# Side-chain changes at a nanobody interface with a Sinorhizobium DUF982 protein

The nanobody covers a largely helical surface of a DUF982 domain-containing protein from an unclassified Sinorhizobium, where nonpolar side chains are bordered by charged residues and loops. All structures and effects on binding described here come from computation, not experiment.

Target sequence: MEDRKPFDPLTFETGRKPGEWRDIGNTADVALWLMQEWRGDPDGEAYQTALKVCLWVLDGQLPADDAREAFKAALKEAGLFFRE

Starting nanobody (VHH, 125 residues): EVQLQASGGGFVQPGGSLRLSCAASGYTKTINIIGWFRQAPGKEREFVSAISWRGGGDTYYADSVKGRFTISRDNSKNTVYLQMNSLRAEDTATYYCAPLFDLLFVKYINYLSYWGQGTQVTVSS

Backbone model:
Amino acid sequence: MEDRKPFDPLTFETGRKPGEWRDIGNTADVALWLMQEWRGDPDGEAYQTALKVCLWVLDGQLPADDAREAFKAALKEAGLFFRE
Amino acid sequence: EVQLQASGGGFVQPGGSLRLSCAASGYTKTINIIGWFRQAPGKEREFVSAISWRGGGDTYYADSVKGRFTISRDNSKNTVYLQMNSLRAEDTATYYCAPLFDLLFVKYINYLSYWGQGTQVTVSS
């Protein structure tokens, strides 16, 4: 509940509508976004990898920065921009 | 956005049956698994059952409901059903449905609390 596995935030394009950006700064929020709001291809390799990395980070098996990097890869795969 | 709406609850005597429905709408491409959860007053939300939304339709059950509850889906209606038989007083709870990528996300159920209102099941004499 309490350990959301935070990382240095980034701002990203949501893909829900033109010009919409959001900040994100923890692994739990990345997992929720990928499961509930994601507009990219759900069969994308980087997308699926990002979900698996989030599980491992939440379970304490990987550092939170790995989720940050996996999310950036998923955004790139989907053609969505981000700023760090 | 993914939207899931649970319905079909009611009052039933012990030993009775109910069928719950979970209707999916919106951007459902990212749903991998749909899970049923329940929460009794004063208790934490607990896993009940799940079914693969994509792929082969694999089913999963908590030990406390195995053999009594059956989960199924109707692809044409974007709906998952939970058939609850042989109901007991301990099954009294608000039932919720939620999307999951993997069953390991059940550990993080608090992140799913933003999904809709649940449906009340009350089992009483």

Numbering is sequential along each chain, without an antibody scheme. In the starting model, the binder's CDR3 lies against target Ala31, Met35, Leu51, Leu55 and Leu58, while CDR1 and the N-terminus meet the target from Met35 to Arg39. Binder Glu1, Arg54 and Lys107 form salt bridges with target Arg39, Asp43 and Asp59, respectively. Each design changes the running best, initially the starting nanobody.

## Design 1: Thr30→Trp, Arg54→Thr, Pro99→Leu and Phe101→His

Together, these changes yield a binder predicted to grip the target less firmly than the running best. Originally, Thr30 in CDR1 hydrogen-bonds to the target's Met35 backbone, and Arg54 in CDR2 pairs with target Asp43. In CDR3, Pro99 grazes target Gln36, and Phe101 lies against target Met35, Leu51 and Lys52. The variant has no reliable bound model. Added bulk, lost charge, altered loop shape or a more polar ring could each be responsible.

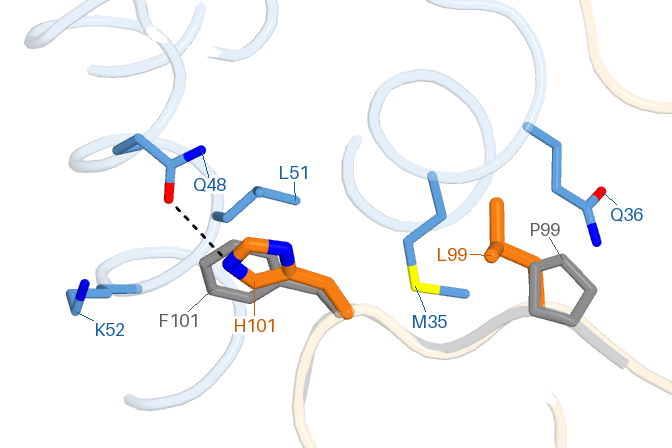
Binder Phe101→His and Pro99→Leu near target Met35, Gln36, Leu51 and Lys52, with old side chains gray, new ones orange and target residues blue. The close-ups each come from a single predicted structure, whose polar contacts are dashed; the text follows the consensus of the predictions, so the two can differ.

## Design 2: Tyr27→His, Lys29→Ile, Pro99→Leu and Phe101→His

These mutations compromise predicted affinity for the target. In CDR1 of the running best, Tyr27 rests on target Arg39 and hydrogen-bonds to its backbone, while Lys29 brushes target Pro42. The variant cannot be placed with confidence. Suspicion falls on the CDR3 changes shared with design 1, but neither is tested alone.

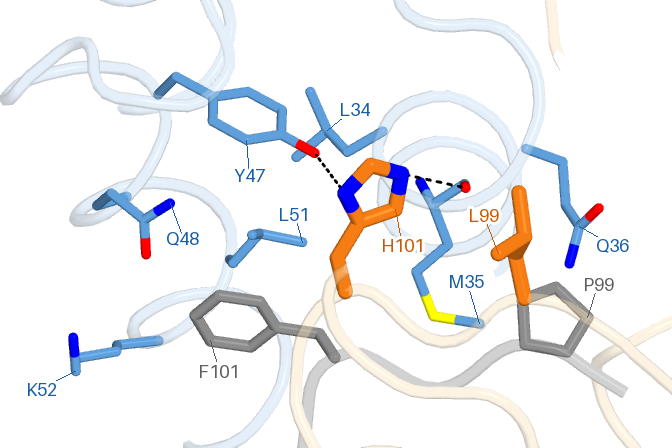
Binder Phe101→His and Pro99→Leu beside target Met35, Gln36, Tyr47 and Leu51.

## Design 3: Phe101→Val

With Phe101→Val alone, the binder is expected to bind less strongly, and its position on the target becomes uncertain. Valine is nonpolar but probably too short to span target Met35, Leu51 and Lys52 as the phenyl ring does. Together with the histidine variants, this suggests a need for both size and nonpolar character.

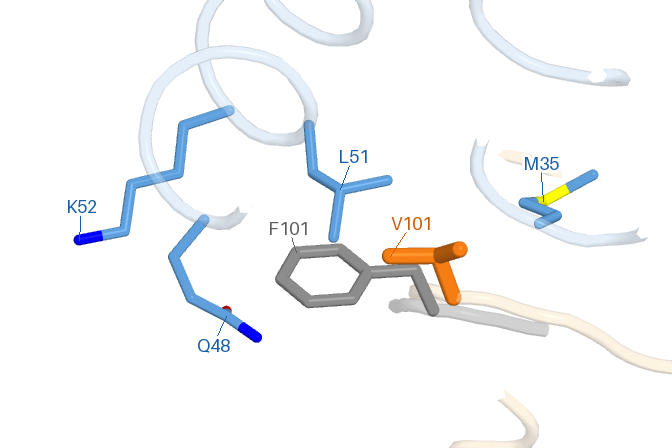
Binder Phe101→Val with target Met35, Gln48, Leu51 and Lys52.

## Design 4: Tyr27→Gly, Asp102→Glu, Lys107→Arg and Asn110→Ser

The sequence containing these changes is predicted to bind more loosely, with no dependable binding geometry. Glycine removes the side chain that meets target Arg39. The CDR3 changes are milder: arginine keeps the positive charge facing target Asp59, Asp102 has no stable target contact, and Asn110 only skims target Met1. Their individual effects cannot be separated.

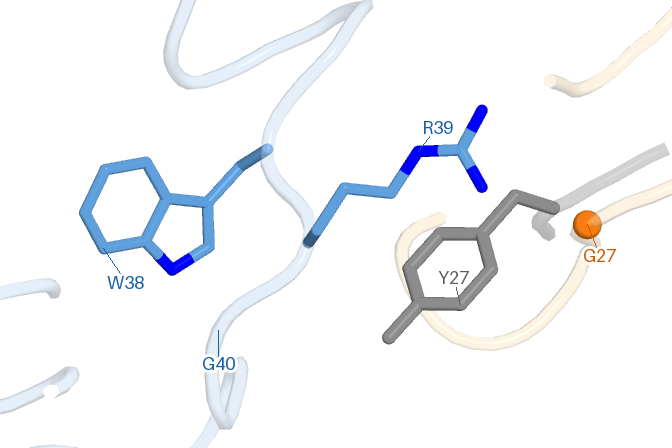
Binder Tyr27→Gly beside target Trp38, Arg39 and Gly40.

## Design 5: Leu100→Ile and Lys107→Gly

This pair yields a binder modelled to hold the target less firmly, without a trustworthy pose. Leu100 makes only marginal contact with target Met35, whereas Lys107 pairs with target Asp59. Glycine cannot form that salt bridge and may loosen CDR3, although the branching of isoleucine could also disturb the loop.

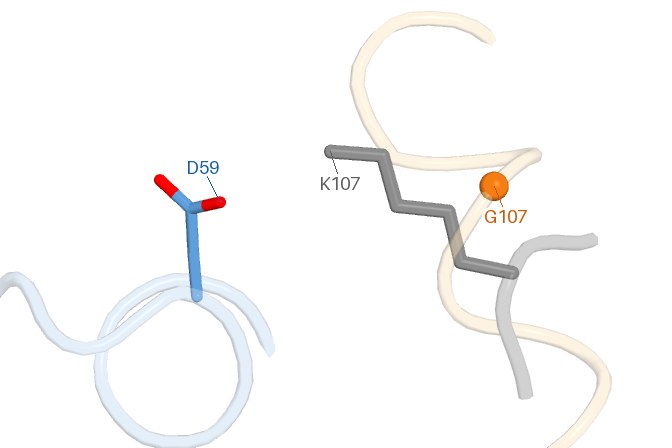
Binder Lys107→Gly opposite target Asp59.

## Design 6: Asp102→Ser

The Asp102→Ser mutation lowers computed affinity and leaves the complex poorly defined. Asp102 has no persistent target contact, so the contacts do not explain the result. The aspartate may help to shape CDR3.

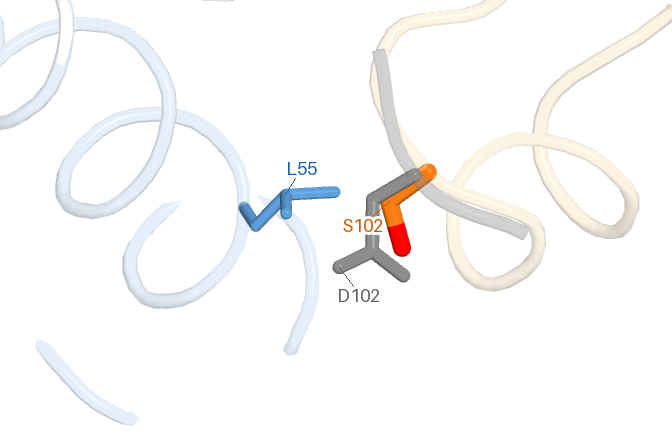
Binder Asp102→Ser near target Leu55.

## Design 7: Tyr108→Leu

If Tyr108 becomes leucine, the binder is predicted to bind less strongly. The CDR3 tyrosine lies against target Leu58 and hydrogen-bonds to the target's Asp59 backbone, whereas no credible pose emerges with leucine. This boundary between nonpolar and polar surface appears to suit a ring with a polar tip. Designs 1 to 7 leave the starting nanobody as the running best.

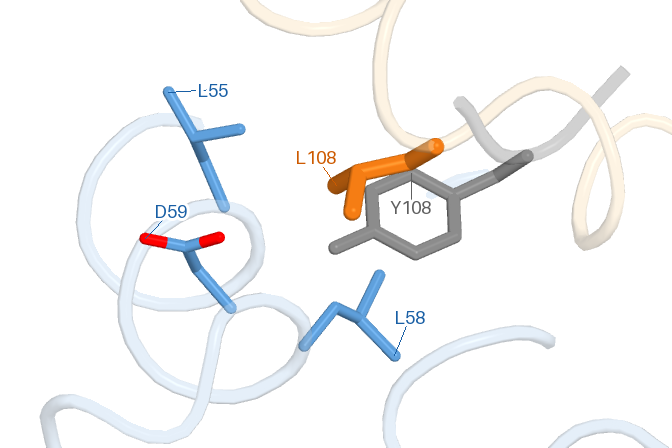
Binder Tyr108→Leu with target Leu55, Leu58 and Asp59.

## Design 8: Phe105→Tyr and Tyr111→Leu

The sequence containing both CDR3 changes is predicted to bind more tightly and becomes the running best. Tyr105 keeps the phenylalanine's contacts with target Ala31, Met35 and Leu55, adds target Leu51, and hydrogen-bonds to the backbone of both leucines. Tyr111 lies against target Arg4 and Ala28; Leu111 instead touches target Asp3 and bonds to target Arg4 through its own backbone.

CDR1 also shifts, with the Tyr27 hydrogen bond moving from target Arg39 to Gly40 and Thr30 moving from target Trp38 to Pro42. The gain cannot be assigned to either change alone.

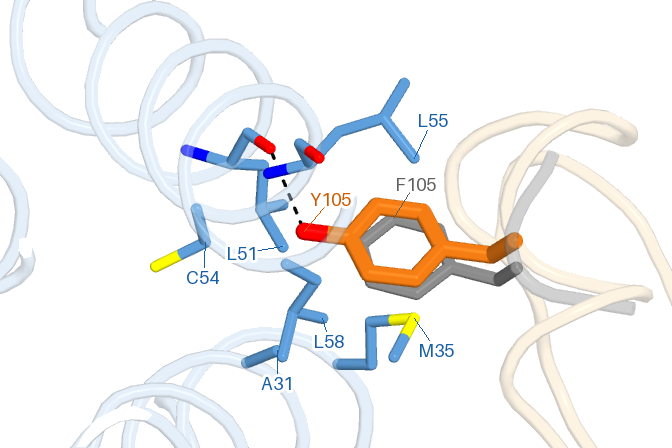
Binder Phe105→Tyr among target Ala31, Met35, Leu51, Leu55 and Leu58.

## Design 9: Tyr105→Ser

Tyr105→Ser yields a binder expected to grip less firmly than the running best. Serine retains a hydroxyl but only grazes target Leu55, giving up the ring's packing and hydrogen bonds. Binder Phe101 gains contact with target Leu55, and binder Leu112 moves from target Leu32 to Leu58, apparently without making up the loss.

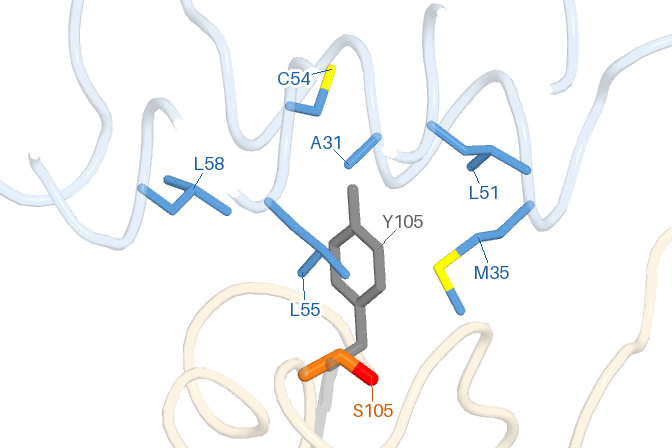
Binder Tyr105→Ser with target Ala31, Met35, Leu51 and Leu55.

## Design 10: Tyr105→Gly

The Tyr105→Gly mutation severely compromises predicted affinity, and the binder can no longer be reliably positioned. Glycine offers nothing to the nonpolar patch around target Met35 and Leu55. Its flexibility may explain why the loss is large. Tyr105 is retained.

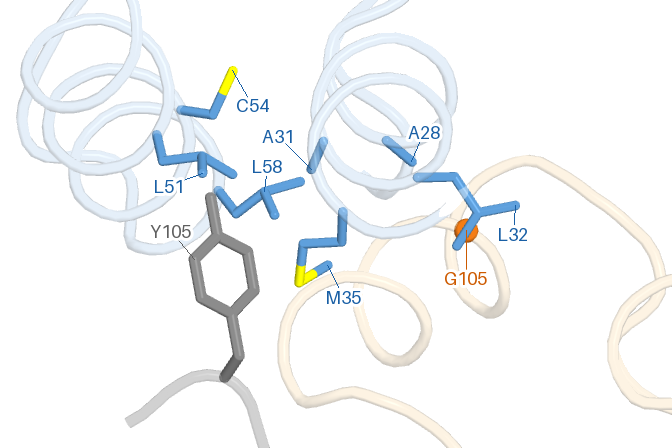
Binder Tyr105→Gly, laid onto the earlier design's pose, near target Ala31, Leu32, Met35 and Leu51.

## Design 11: Lys29→Ala

With Lys29→Ala, the binder is predicted to bind more strongly, and the change is carried forward. Both lysine and alanine rest against target Pro42, and binder Thr30 regains contact with target Trp38. A methyl group seems sufficient against the proline ring, and removing the long, charged chain may help CDR1 settle.

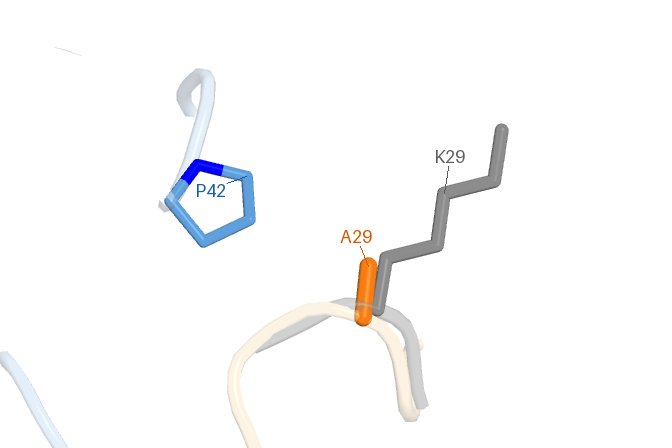
Binder Lys29→Ala beside target Pro42.

## Design 12: Ser113→Asp

The sequence containing Ser113→Asp is computed to bind more tightly and becomes the running best. The CDR3 serine makes only slight contact with target Arg4 and Leu32, whereas aspartate forms a salt bridge with that arginine. Binder Tyr27 also gains contact with target Trp38. The new charge pair plausibly outweighs repulsion from nearby target Asp29.

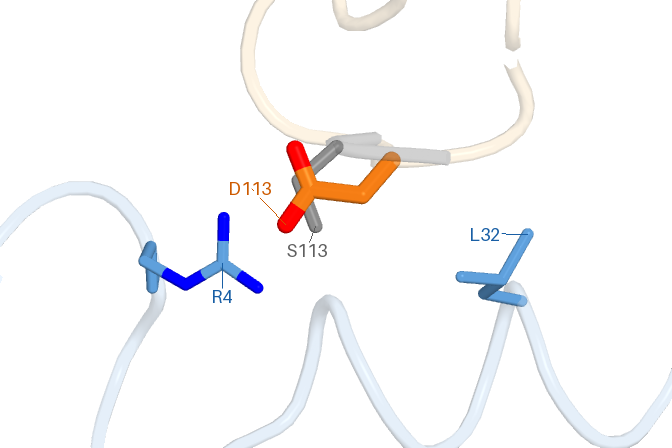
Binder Ser113→Asp near target Arg4 and Leu32.

## Design 13: Tyr27→Gln, Thr30→Ala, Gly56→Ser and Tyr114→Phe

These changes yield a binder predicted to grip more firmly, and all are carried forward. Gln27 keeps the hydrogen bond to the target's Gly40 backbone but gives up packing against target Trp38 and Arg39. Ala30 keeps target Pro42 and loses Trp38. Position 56 in CDR2 has no stable target contact before or after. In CDR3, Phe114 stays against target Leu32 and adds a bond from its backbone to target Gln36.

Elsewhere, binder Glu1 gains a backbone hydrogen bond with target Trp38 and packing against Arg39, perhaps using room freed in CDR1. Binder Tyr105 reaches target Leu58, while binder Val2 loses its packing against target Gln36. This comparison isolates none of the changes.

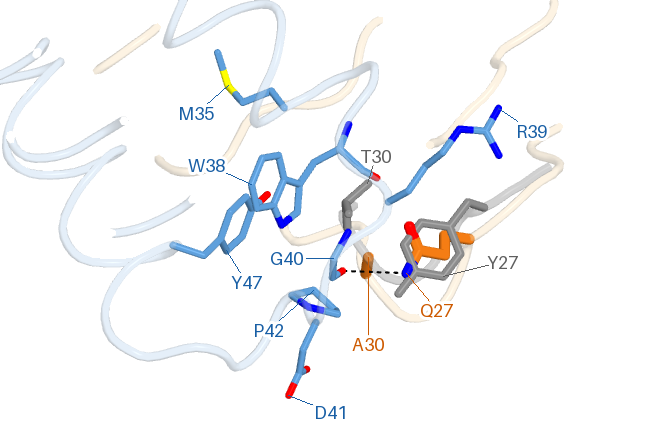
Binder Tyr27→Gln and Thr30→Ala along target Trp38, Arg39, Gly40 and Pro42.

## Design 14: Leu104→Tyr

The Leu104→Tyr mutation reduces predicted affinity. Either CDR3 side chain lies against target Leu55, so the larger ring gains no new partner, and the backbone bond from binder Phe114 to target Gln36 disappears. The bulk may nudge the loop out of place, although the local contacts show no clear cause. Leu104 stays.

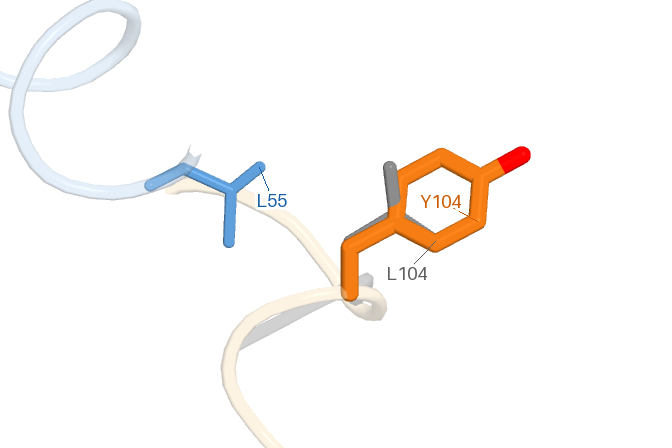
Binder Leu104→Tyr against target Leu55.

## Design 15: Phe114→Tyr

If Phe114 reverts to tyrosine, the binder is expected to bind less strongly. Tyrosine still meets target Leu32, but packing against target Gln36 replaces the backbone hydrogen bond, and binder Tyr105 loses target Leu58. The hydroxyl seems to interfere with how CDR3 sits. Phe114 is kept, and probably contributes to the gain in design 13.

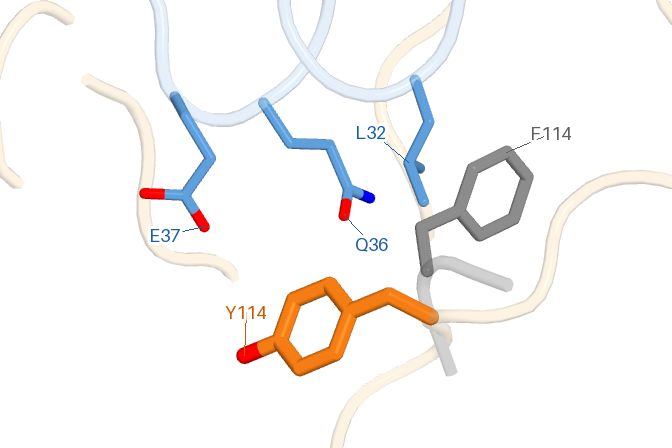
Binder Phe114→Tyr with target Leu32, Gln36 and Glu37.

## Design 16: Tyr105→Phe

The sequence containing Tyr105→Phe is predicted to bind about as tightly, and the running best stands. Phenylalanine keeps target Ala31, Met35, Leu51 and Leu55 but loses Leu58 and the hydrogen bonds, while binder Asp102 gains contact with target Leu55. Taken with serine and glycine, this suggests that the ring matters more than the hydroxyl. It also hints that Leu111 contributes in design 8, though the background differs.

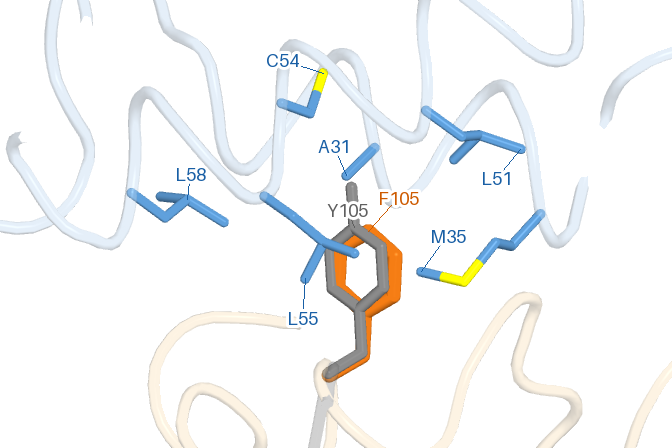
Binder Tyr105→Phe among target Ala31, Met35, Leu51, Leu55 and Leu58.

## Design 17: Tyr108→Ser and Leu111→Lys

This pair yields a binder predicted to grip far less firmly, with no convincing bound arrangement, and is not kept. In the running best, Tyr108 covers target Leu55, Leu58 and Asp59 and hydrogen-bonds to the aspartate, while Leu111 meets target Asp3 and Arg4. Serine removes the ring, a likely cost given design 7. Lysine may also be repelled by target Arg4, but its share is unknown.

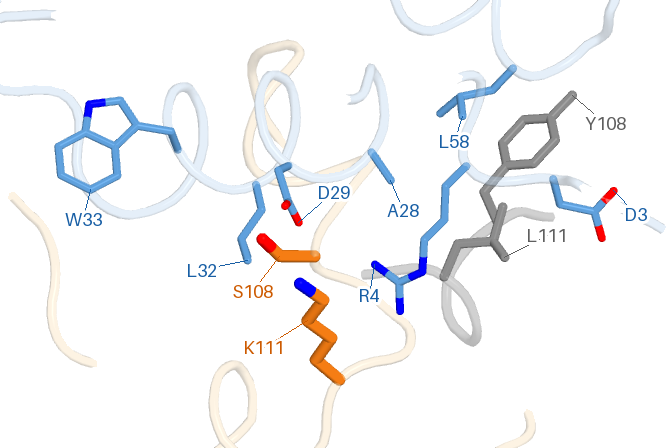
Binder Tyr108→Ser and Leu111→Lys, laid onto the earlier design's pose, with target Asp3, Arg4, Trp33 and Leu58.

## Final design

Design 13 is the best overall, with a confidently modelled interface and far stronger predicted binding than the start. It carries Tyr27→Gln, Lys29→Ala, Thr30→Ala, Gly56→Ser, Phe105→Tyr, Tyr111→Leu, Ser113→Asp and Tyr114→Phe.

Final sequence: EVQLQASGGGFVQPGGSLRLSCAASGQTAAINIIGWFRQAPGKEREFVSAISWRGSGDTYYADSVKGRFTISRDNSKNTVYLQMNSLRAEDTATYYCAPLFDLLYVKYINLLDFWGQGTQVTVSS

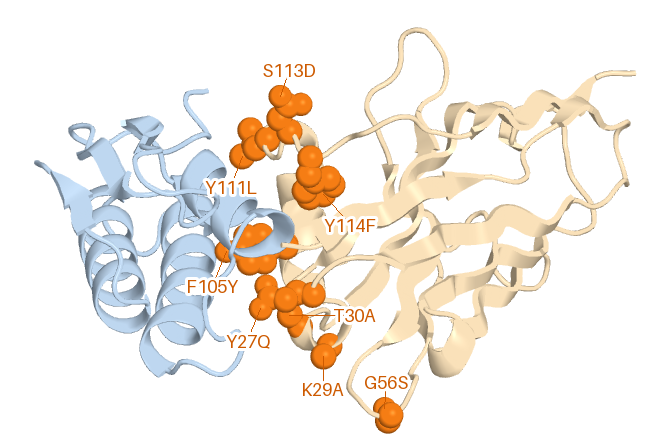
The whole final complex, with the target pale blue, the binder pale orange and side chains that differ from the start as orange spheres.

## What the target wants from a binder

The predictions favor an aromatic CDR3 over the target's nonpolar helical face. Binder position 101 suits phenylalanine against target Met35 and Leu51, and position 105 suits either tyrosine or phenylalanine against target Ala31, Met35, Leu51 and Leu55. Position 108 suits tyrosine where target Leu58 meets Asp59. Leucine is preferred to tyrosine at 104, and phenylalanine to tyrosine at 114.

Around this core, the predictions favor alanine at binder position 29, beside target Pro42, and aspartate at 113, although its salt bridge with target Arg4 is not evident in the final model. Binder Gln27, Ala30 and Leu111 belong to favored combinations but are not tested singly. Binder Arg54 and Lys107 keep their salt bridges with target Asp43 and Asp59, though neither is changed alone.

The changes to avoid, as modelled, are smaller, nonaromatic side chains at binder positions 101, 105 and 108, and serine in place of Asp102, which seems to matter despite making little contact with the target.